Mutating a nanobody against a bacterial N-acetyltransferase domain-containing protein

Target sequence: MTFWTAWDGDALLGCGALKSLGADHGEIKSMRTARAHLRKGVPQAVLTVLLNEAERRGYARINLETGSSPAFLPAHALYARNGFARCGPFGDYLPNAFSVFMSKALPVRPAW

Starting nanobody, numbered sequentially along its chain: EVQLVESGGGLVQAGGSLRLSCVASGIPVEKHNIAWYRQPPGNERDWVATILRRYTFYADSVKGRFTVSRDNAKNTLYLQMNSLEPEDTATYYCWDANNQIWGQGTLVTVSS

Predicted starting complex, target first:
Amino acid sequence: MTFWTAWDGDALLGCGALKSLGADHGEIKSMRTARAHLRKGVPQAVLTVLLNEAERRGYARINLETGSSPAFLPAHALYARNGFARCGPFGDYLPNAFSVFMSKALPVRPAW
Amino acid sequence: EVQLVESGGGLVQAGGSLRLSCVASGIPVEKHNIAWYRQPPGNERDWVATILRRYTFYADSVKGRFTVSRDNAKNTLYLQMNSLEPEDTATYYCWDANNQIWGQGTLVTVSS
């Protein structure tokens, strides 16, 4: 699992992580933005960096789990505008009322 | 067309500093997602640092020691490396995520 922390100088703005699920499949985890830095485009910047690394790794698909409550609607919108769509549970996840699962296909590129 | 050329590598003692440069042509560095990677001898390429807009991202192993920056007028990315350790020995590369293009790399050797 690889962690990204986003900075502006010495100020920590947010984070995210990328985990391999095997078979050219990845999971985004630990997406967070510091409360003082909300609405500054930090979640999009973190997501962009994570998606770029997933493409560099040659993943064909990337998934995530996020909250289902209204507090997570901005996150759902962010993921949707970046090409994620709702899906069922993946990996070891079970269906539950508190989770939303989303998935995005990635372009496959030659390794060299 | 699109080229990335790294420079500034060399031999340095542990605890020392180096500044790497990545000069881009055919693309504006401020509009592309360009990152520093490194490949230790006999190992895979690992992500080091990214600058995206005004945000910087660091691998845990280099945060606090390395600083990534950009000079748009010179179309150049920099990696300032301080407090170098033998484990930092690697060929350092720029990678343009938008075009999936690597530079040729610059070798950094840190002696104990």
């Amino acid at each position: 699992m690889t962690f990204w922390t986003a900075w502006d100088g010495d100020a920590l703005l947010g984070c995210g992580a990328l985990k391999s699920l095997g078979a050219d499949h990845g999971e985004i985890k630990s997406m967070r933005t510091a409360r003082a830095h909300l609405r500054k485009g930090v979640p999009q910047a973190v997501l962009t960096v994570l998606l770029n690394e997933a493409e560099r790794r040659g993943y064909a698909r990337i998934n995530l789990e996020t909250g289902s409550s209204p507090a997570f609607l901005p996150a759902h919108a962010l993921y949707a505008r970046n090409g994620f769509a709702r899906c069922g549970p993946f990996g070891d996840y079970l269906p539950n009322a508190f989770s939303v699962f989303m998935s995005k296909a990635l372009p496959v590129r030659p390794a060299w | 067309e699109v080229q990335l050329v790294e420079s500034g590598g060399g031999l340095v003692q542990a605890g020392g500093s180096l500044r790497l440069s990545c000069v881009a042509s055919g693309i504006p560095v401020e509009k592309h997602n360009i990152a520093w990677y490194r490949q230790p001898p006999g190992n895979e390429r690992d992500w080091v640092a990214t600058i995206l807009r005004r945000y910087t991202f660091y691998a845990d192993s280099v945060k606090g020691r390395f600083t990534v920056s950009r000079d748009n007028a010179k179309n150049t990315l920099y990696l300032q490396m301080n407090s170098l350790e033998p484990e930092d020995t690697a060929t350092y590369y720029c990678w343009d995520a938008n075009n999936q293009i690597w530079g040729q790399g610059t070798l950094v050797t840190v002696s104990s």

The site spans the target's N-terminal strands (T2 to D8, plus L13), a loop at K40 and G41, a helix from V42 to R56, and R109 near the C-terminus. The binder's CDR2 lies across the strands and the start of the helix, while its CDR3 and framework residues Y37 and W102 meet the helix farther along. Every structure and outcome here is an in silico prediction, with nothing measured. Each mutant is compared with the working design, meaning the best one so far.

With T50F in CDR2, the binder is predicted to hold the target less firmly. The threonine only grazes target V49, whereas the phenylalanine packs against it. Elsewhere, binder Y58 gains a backbone hydrogen bond to target T5, but binder F57 loses contact with target W4. The larger ring may disturb its neighbours enough to outweigh its own packing, and the starting sequence remains the working design.

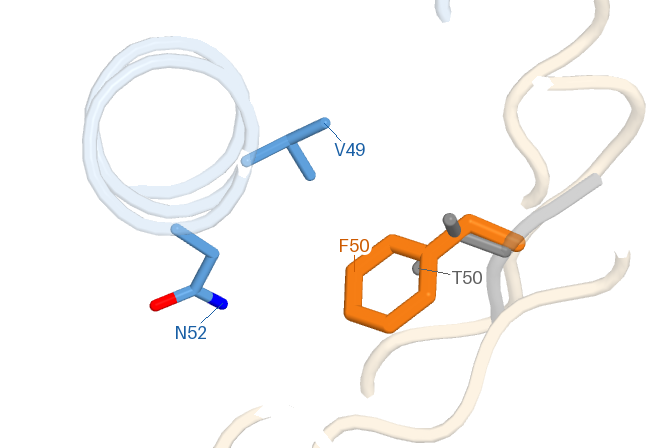
T50F beside target V49 and N52, with the old side chain in gray, the new one in orange and target residues in blue. The close-ups each come from a single predicted structure, whose polar contacts are dashed; some don't hold up in repeat predictions, and the text doesn't count them.

The predicted verdict on T56L is a neutral change. Binder residue 56 makes a backbone-to-backbone hydrogen bond with target W7, and leucine keeps it, as one might expect of a bond that uses no side chain. Binder Q100 gains a hydrogen bond to target E55, while binder R54 loses its salt bridge with target D8. T56 stays.

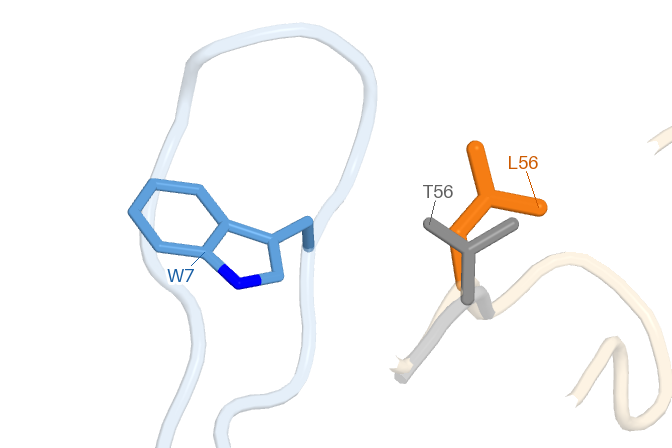
T56L next to target W7.

With Y55D and F57Y together, the modelled interaction is severely undermined. In the working design, binder Y55 packs against target L13, V42 and A45 and hydrogen-bonds to the backbone of target K40. Binder F57 sits among target W4, A6, A45, V46 and V49. The mutant has no reliable pose, so its contacts cannot be read. Putting a charge and a hydroxyl on this greasy surface is plausibly costly, but the blame cannot be divided between them. Neither is kept.

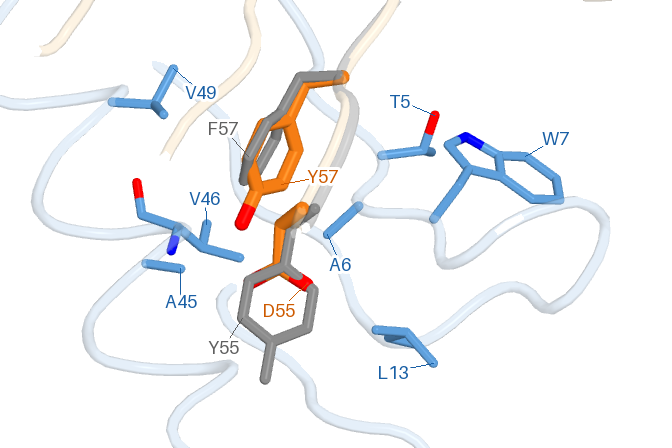
Y55D and F57Y laid onto the working design's pose, near target A6, L13, A45, V46 and V49.

With T56Y, the binder is expected to hold the target about as firmly as before. The backbone bond to target W7 survives again, suggesting that the main chain matters most here. Binder Q100 gains a hydrogen bond to target R109, while the bond from binder Y37 to target R56 and the salt bridge from binder R54 to target D8 disappear. The working design is unchanged.

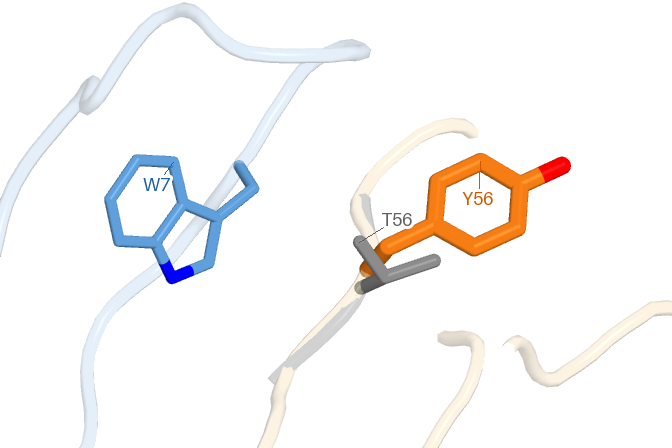
T56Y next to target W7.

F57K comes out as a major predicted setback. The phenylalanine it removes bridges nonpolar side chains on the target's strand and helix, and with lysine the complex cannot be modelled with confidence. A likely reason is that lysine gives up the ring's broad packing surface and brings a charge that is expensive to bury. F57 stays.

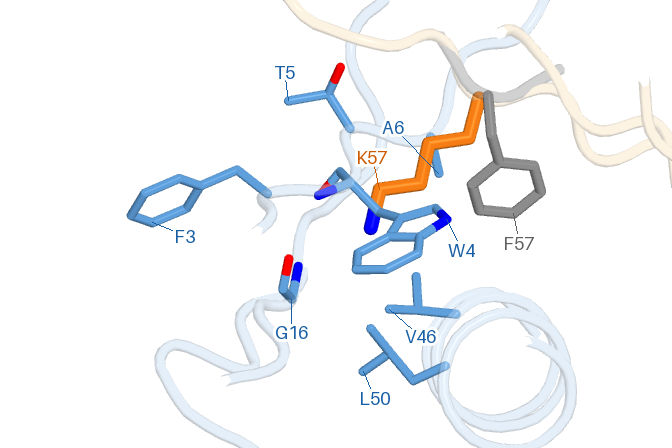
F57K laid onto the working design's pose, near target F3, W4, A6 and V46.

Due to N33K in CDR1, the predicted interaction is weakened. The asparagine brushes target T48 and N52, and the lysine packs against T48. That added packing does not explain the decline, though a long, charged side chain may be a poor fit for this uncharged part of the helix. The mutation is dropped.

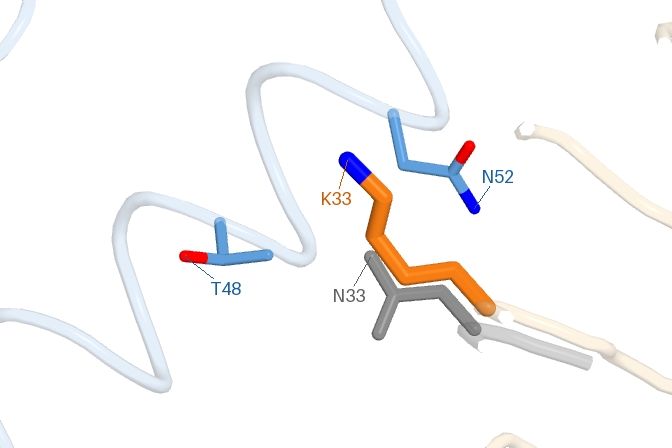
N33K beside target T48 and N52.

With N99T in CDR3, the computed hold on the target is essentially the same. Neither asparagine nor threonine makes a lasting contact with the target, so there is probably little to gain or lose from this exchange of small polar residues. N99 stays.

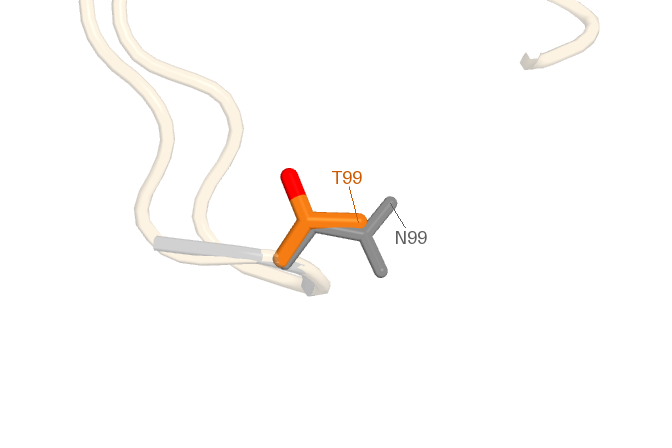
N99T, with no target residue close enough to be drawn.

For Y58L, the prediction is a neutral change. Binder Y58 packs against target W7, whereas leucine gives that up and only skims target F3 and T5. The tyrosine's contact therefore seems dispensable in this setting, although leucine offers no reason to replace it.

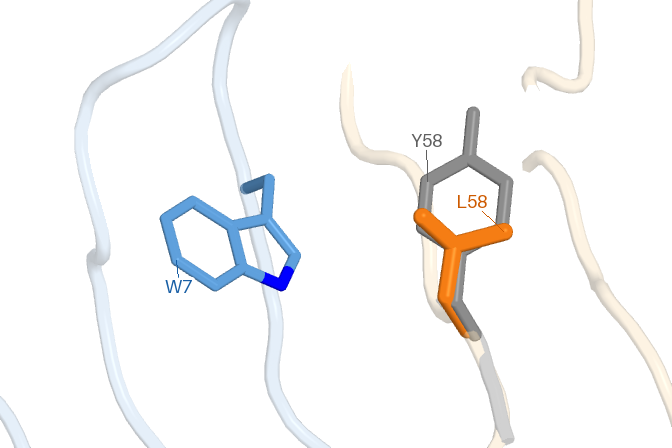
Y58L near target W7.

Y55L leaves the modelled interaction undisturbed. Leucine packs against target V42, without the tyrosine's contacts to target L13 and A45 or its hydrogen bond to the target K40 backbone. This suggests that a nonpolar side chain can serve here without that bond. The working design keeps Y55.

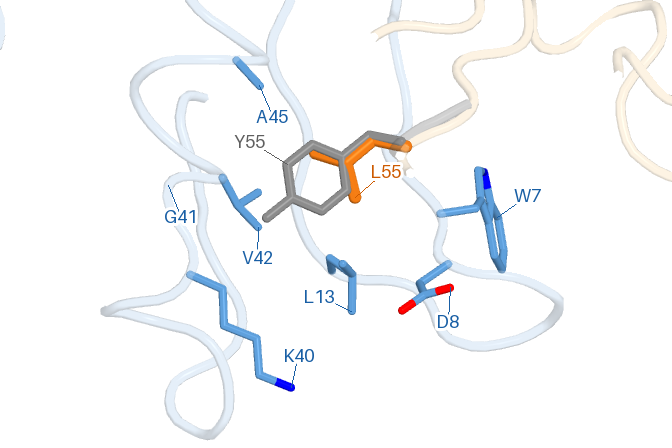
Y55L among target L13, K40, G41, V42 and A45.

With Y55V, the binder is predicted to hold the target just about as firmly. Valine trades the tyrosine's helix and loop contacts for packing on the strand side, against target A6 and L13. Binder T56 adds a hydrogen bond to the target W7 backbone, and binder R54 loses its salt bridge with target D8. The patch appears to accept nonpolar groups of different shapes, but there is no gain to carry forward.

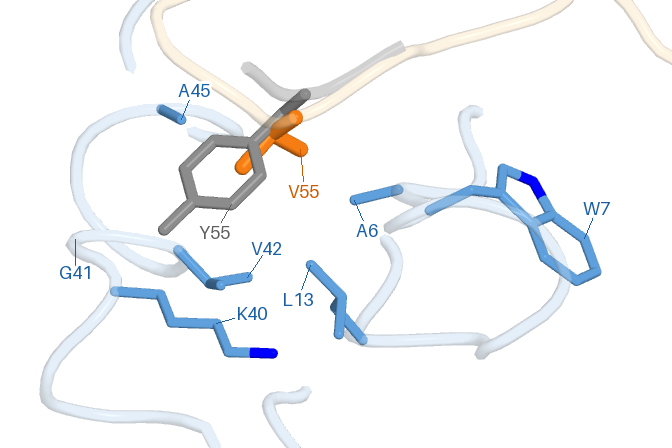
Y55V among target A6, W7, L13, V42 and A45.

The predicted result for T50F combined with Y58P is a large improvement. Binder F50 now packs against target W4 as well as V49, where threonine hardly reached V49, and P58 packs against target W7 as the tyrosine did. Binder Q100 gains a hydrogen bond to target E55, while binder Y55 loses target V42 and binder F57 loses target W4.

Since T50F alone is unfavourable, the gain depends on adding the proline. Y58P is not tested alone, so it could be helpful by itself or only with F50. One possibility is that proline's restricted backbone shapes CDR2 so that the new ring seats properly. Both mutations enter the working design.

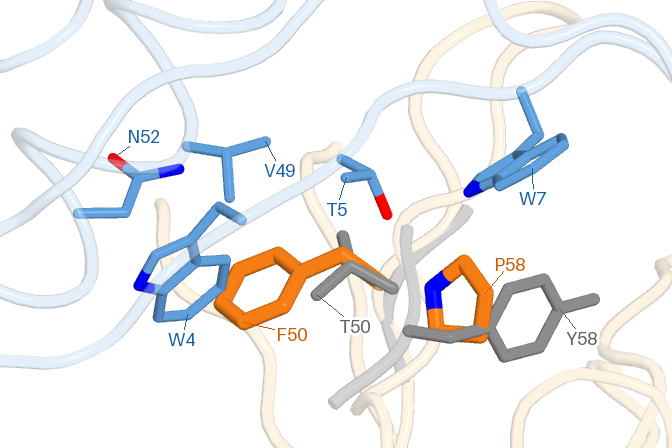
T50F and Y58P with target W4, T5, W7, V49 and N52.

Due to F57R, the computed interaction is badly undermined. In the updated working design, binder F57 packs against target A6, A45, V46 and V49, and arginine yields no trustworthy pose. As with lysine, the likely problem is a charged group in a hydrophobic pocket. F57 is retained.

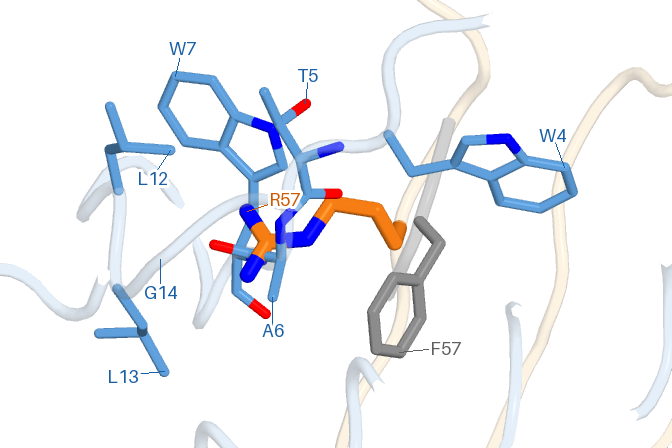
F57R laid onto the working design's pose, near target W4, T5, A6, W7 and L13.

With Y55F, the binder is expected to hold the target more firmly. Removing the hydroxyl removes the hydrogen bond to the target K40 backbone, but the ring keeps target L13 and A45 and adds target G41 and V42. It may settle more snugly with no polar tip to satisfy. Phenylalanine also covers more of this patch than leucine or valine did in the earlier background. Y55F joins the working design.

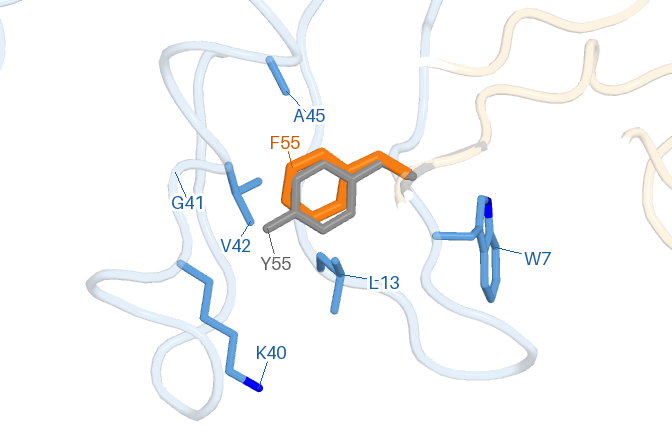
Y55F among target L13, K40, G41, V42 and A45.

N33T comes out as a predicted improvement. Like asparagine, threonine touches target T48 and N52 only lightly, and it now grazes target V49 too. Elsewhere, binder Y37 picks up a hydrogen bond to target R56, and binder Q100 packs against target E55. The local contacts explain little, but taken with the lysine result, they hint that a compact, uncharged residue suits this spot. N33T is carried forward.

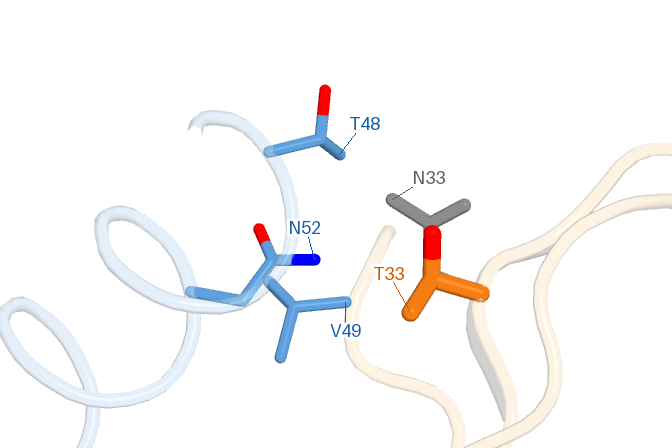
N33T beside target T48, V49 and N52.

Due to P58D, the modelled interaction is sharply weakened. Proline packs against target W7, while aspartate makes only glancing contact with target T5 and W7. New packing between binder W47 and target T2 does not make up for it. Because leucine lost the W7 contact harmlessly before F50 was present, the cost here may come from the charge or from losing proline's backbone constraint. P58 stays.

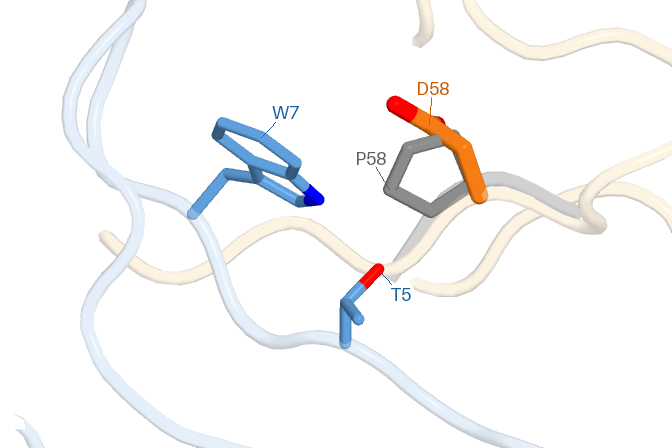
P58D near target T5 and W7.

With P58W, the binder is predicted to hold the target far less firmly. Tryptophan still packs against target W7 and adds a backbone-to-backbone hydrogen bond with target T5, while binder F55 loses target G41. A backbone bond from position 58 to target T5 also appeared with T50F alone. Proline lacks the amide hydrogen to donate such a bond, so it may steer the F50-containing loop away from a less favourable arrangement. The proline is kept.

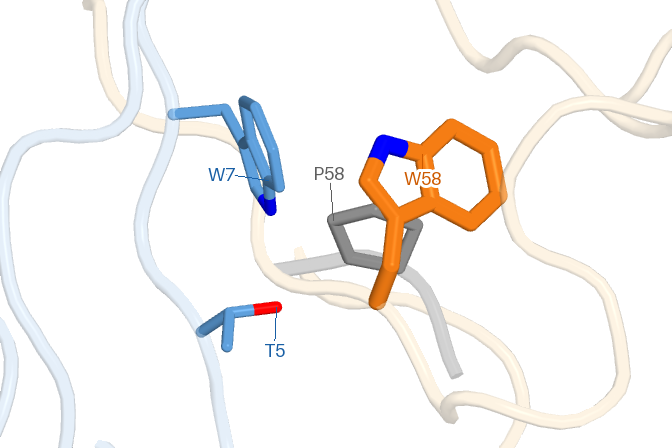
P58W near target T5 and W7.

For F55R, the prediction is a large setback. Binder F55 lies against target L13, G41, V42 and A45, and the arginine mutant has no dependable pose. Tyrosine, leucine, valine and phenylalanine are all accommodated here, which points to charge on a nonpolar patch as the likely trouble. The mutation is discarded.

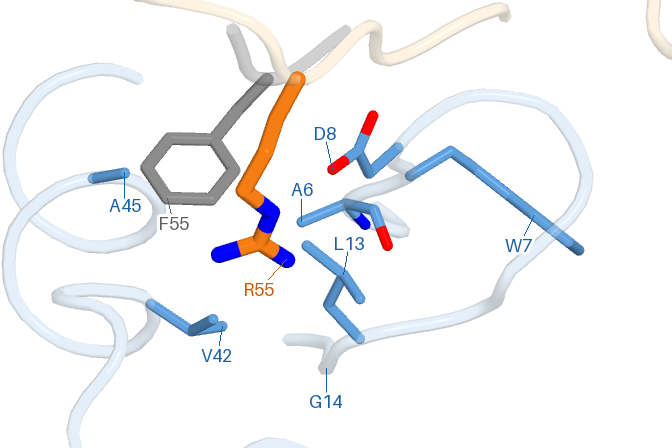
F55R laid onto the working design's pose, near target A6, D8, L13, V42 and A45.

With F55R and T56H together, the predicted interaction is heavily undermined. No confident pose emerges, so neither the packing at binder position 55 nor the backbone bond from binder position 56 to target W7 can be assessed. F55R alone is enough for such a result. Histidine does not rescue it, and its own effect remains unknown. Neither mutation is kept.

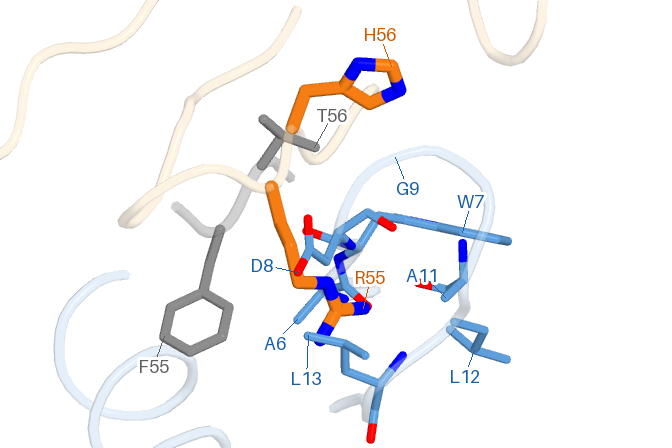
F55R and T56H laid onto the working design's pose, near target A6, W7, D8 and L13.

The best design overall carries N33T, T50F, Y55F and Y58P. It has a confidently modelled interface and is predicted to bind far better than the starting nanobody.

Final sequence: EVQLVESGGGLVQAGGSLRLSCVASGIPVEKHTIAWYRQPPGNERDWVAFILRRFTFPADSVKGRFTVSRDNAKNTLYLQMNSLEPEDTATYYCWDANNQIWGQGTLVTVSS

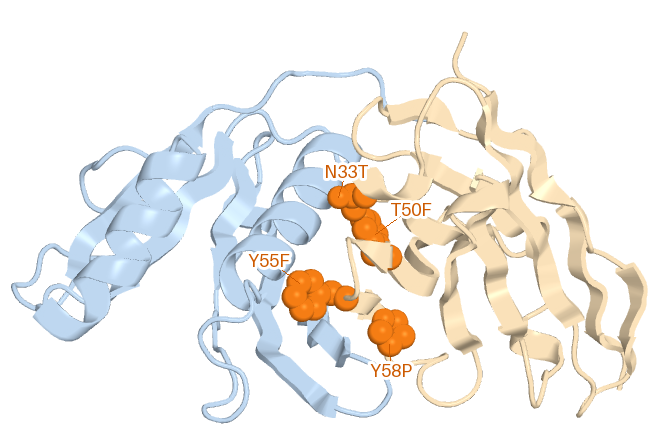
The final complex, with the target in pale blue, the binder in pale orange and the side chains that differ from the start as orange spheres.

Against this target, the predictions favor a hydrophobic CDR2 face covering the junction of strands and helix. Binder position 57 is best served, among the residues tried, by phenylalanine against target A6, A45, V46 and V49. Position 55 also prefers phenylalanine, against target L13, G41, V42 and A45, with tyrosine, leucine and valine as workable alternatives. F50, on target W4 and V49, is favored when accompanied by P58, on target W7. Binder position 33 does best with a small, neutral threonine. Position 56 contributes its backbone bond to target W7 and tolerates quite different side chains.

Around that core, binder W47 and K63 pack against target W4 and W7, and binder L52 against target A45 and T48. Binder Y37, W95, A97, Q100 and W102 cover the region of target N52, E53, E55, R56 and R109, and binder R54 pairs with target D8. None of these binder residues was mutated, so their preferences are untested, as is the cost of like charges sitting close together (binder D46 with target E53, and binder R54 with target K40).

The predictions argue against charged side chains at binder positions 55 and 57, lysine at 33, and giving up P58 while F50 is present. They also favor judging neighbouring mutations together, since an extra contact or hydrogen bond is no guarantee of a better modelled complex.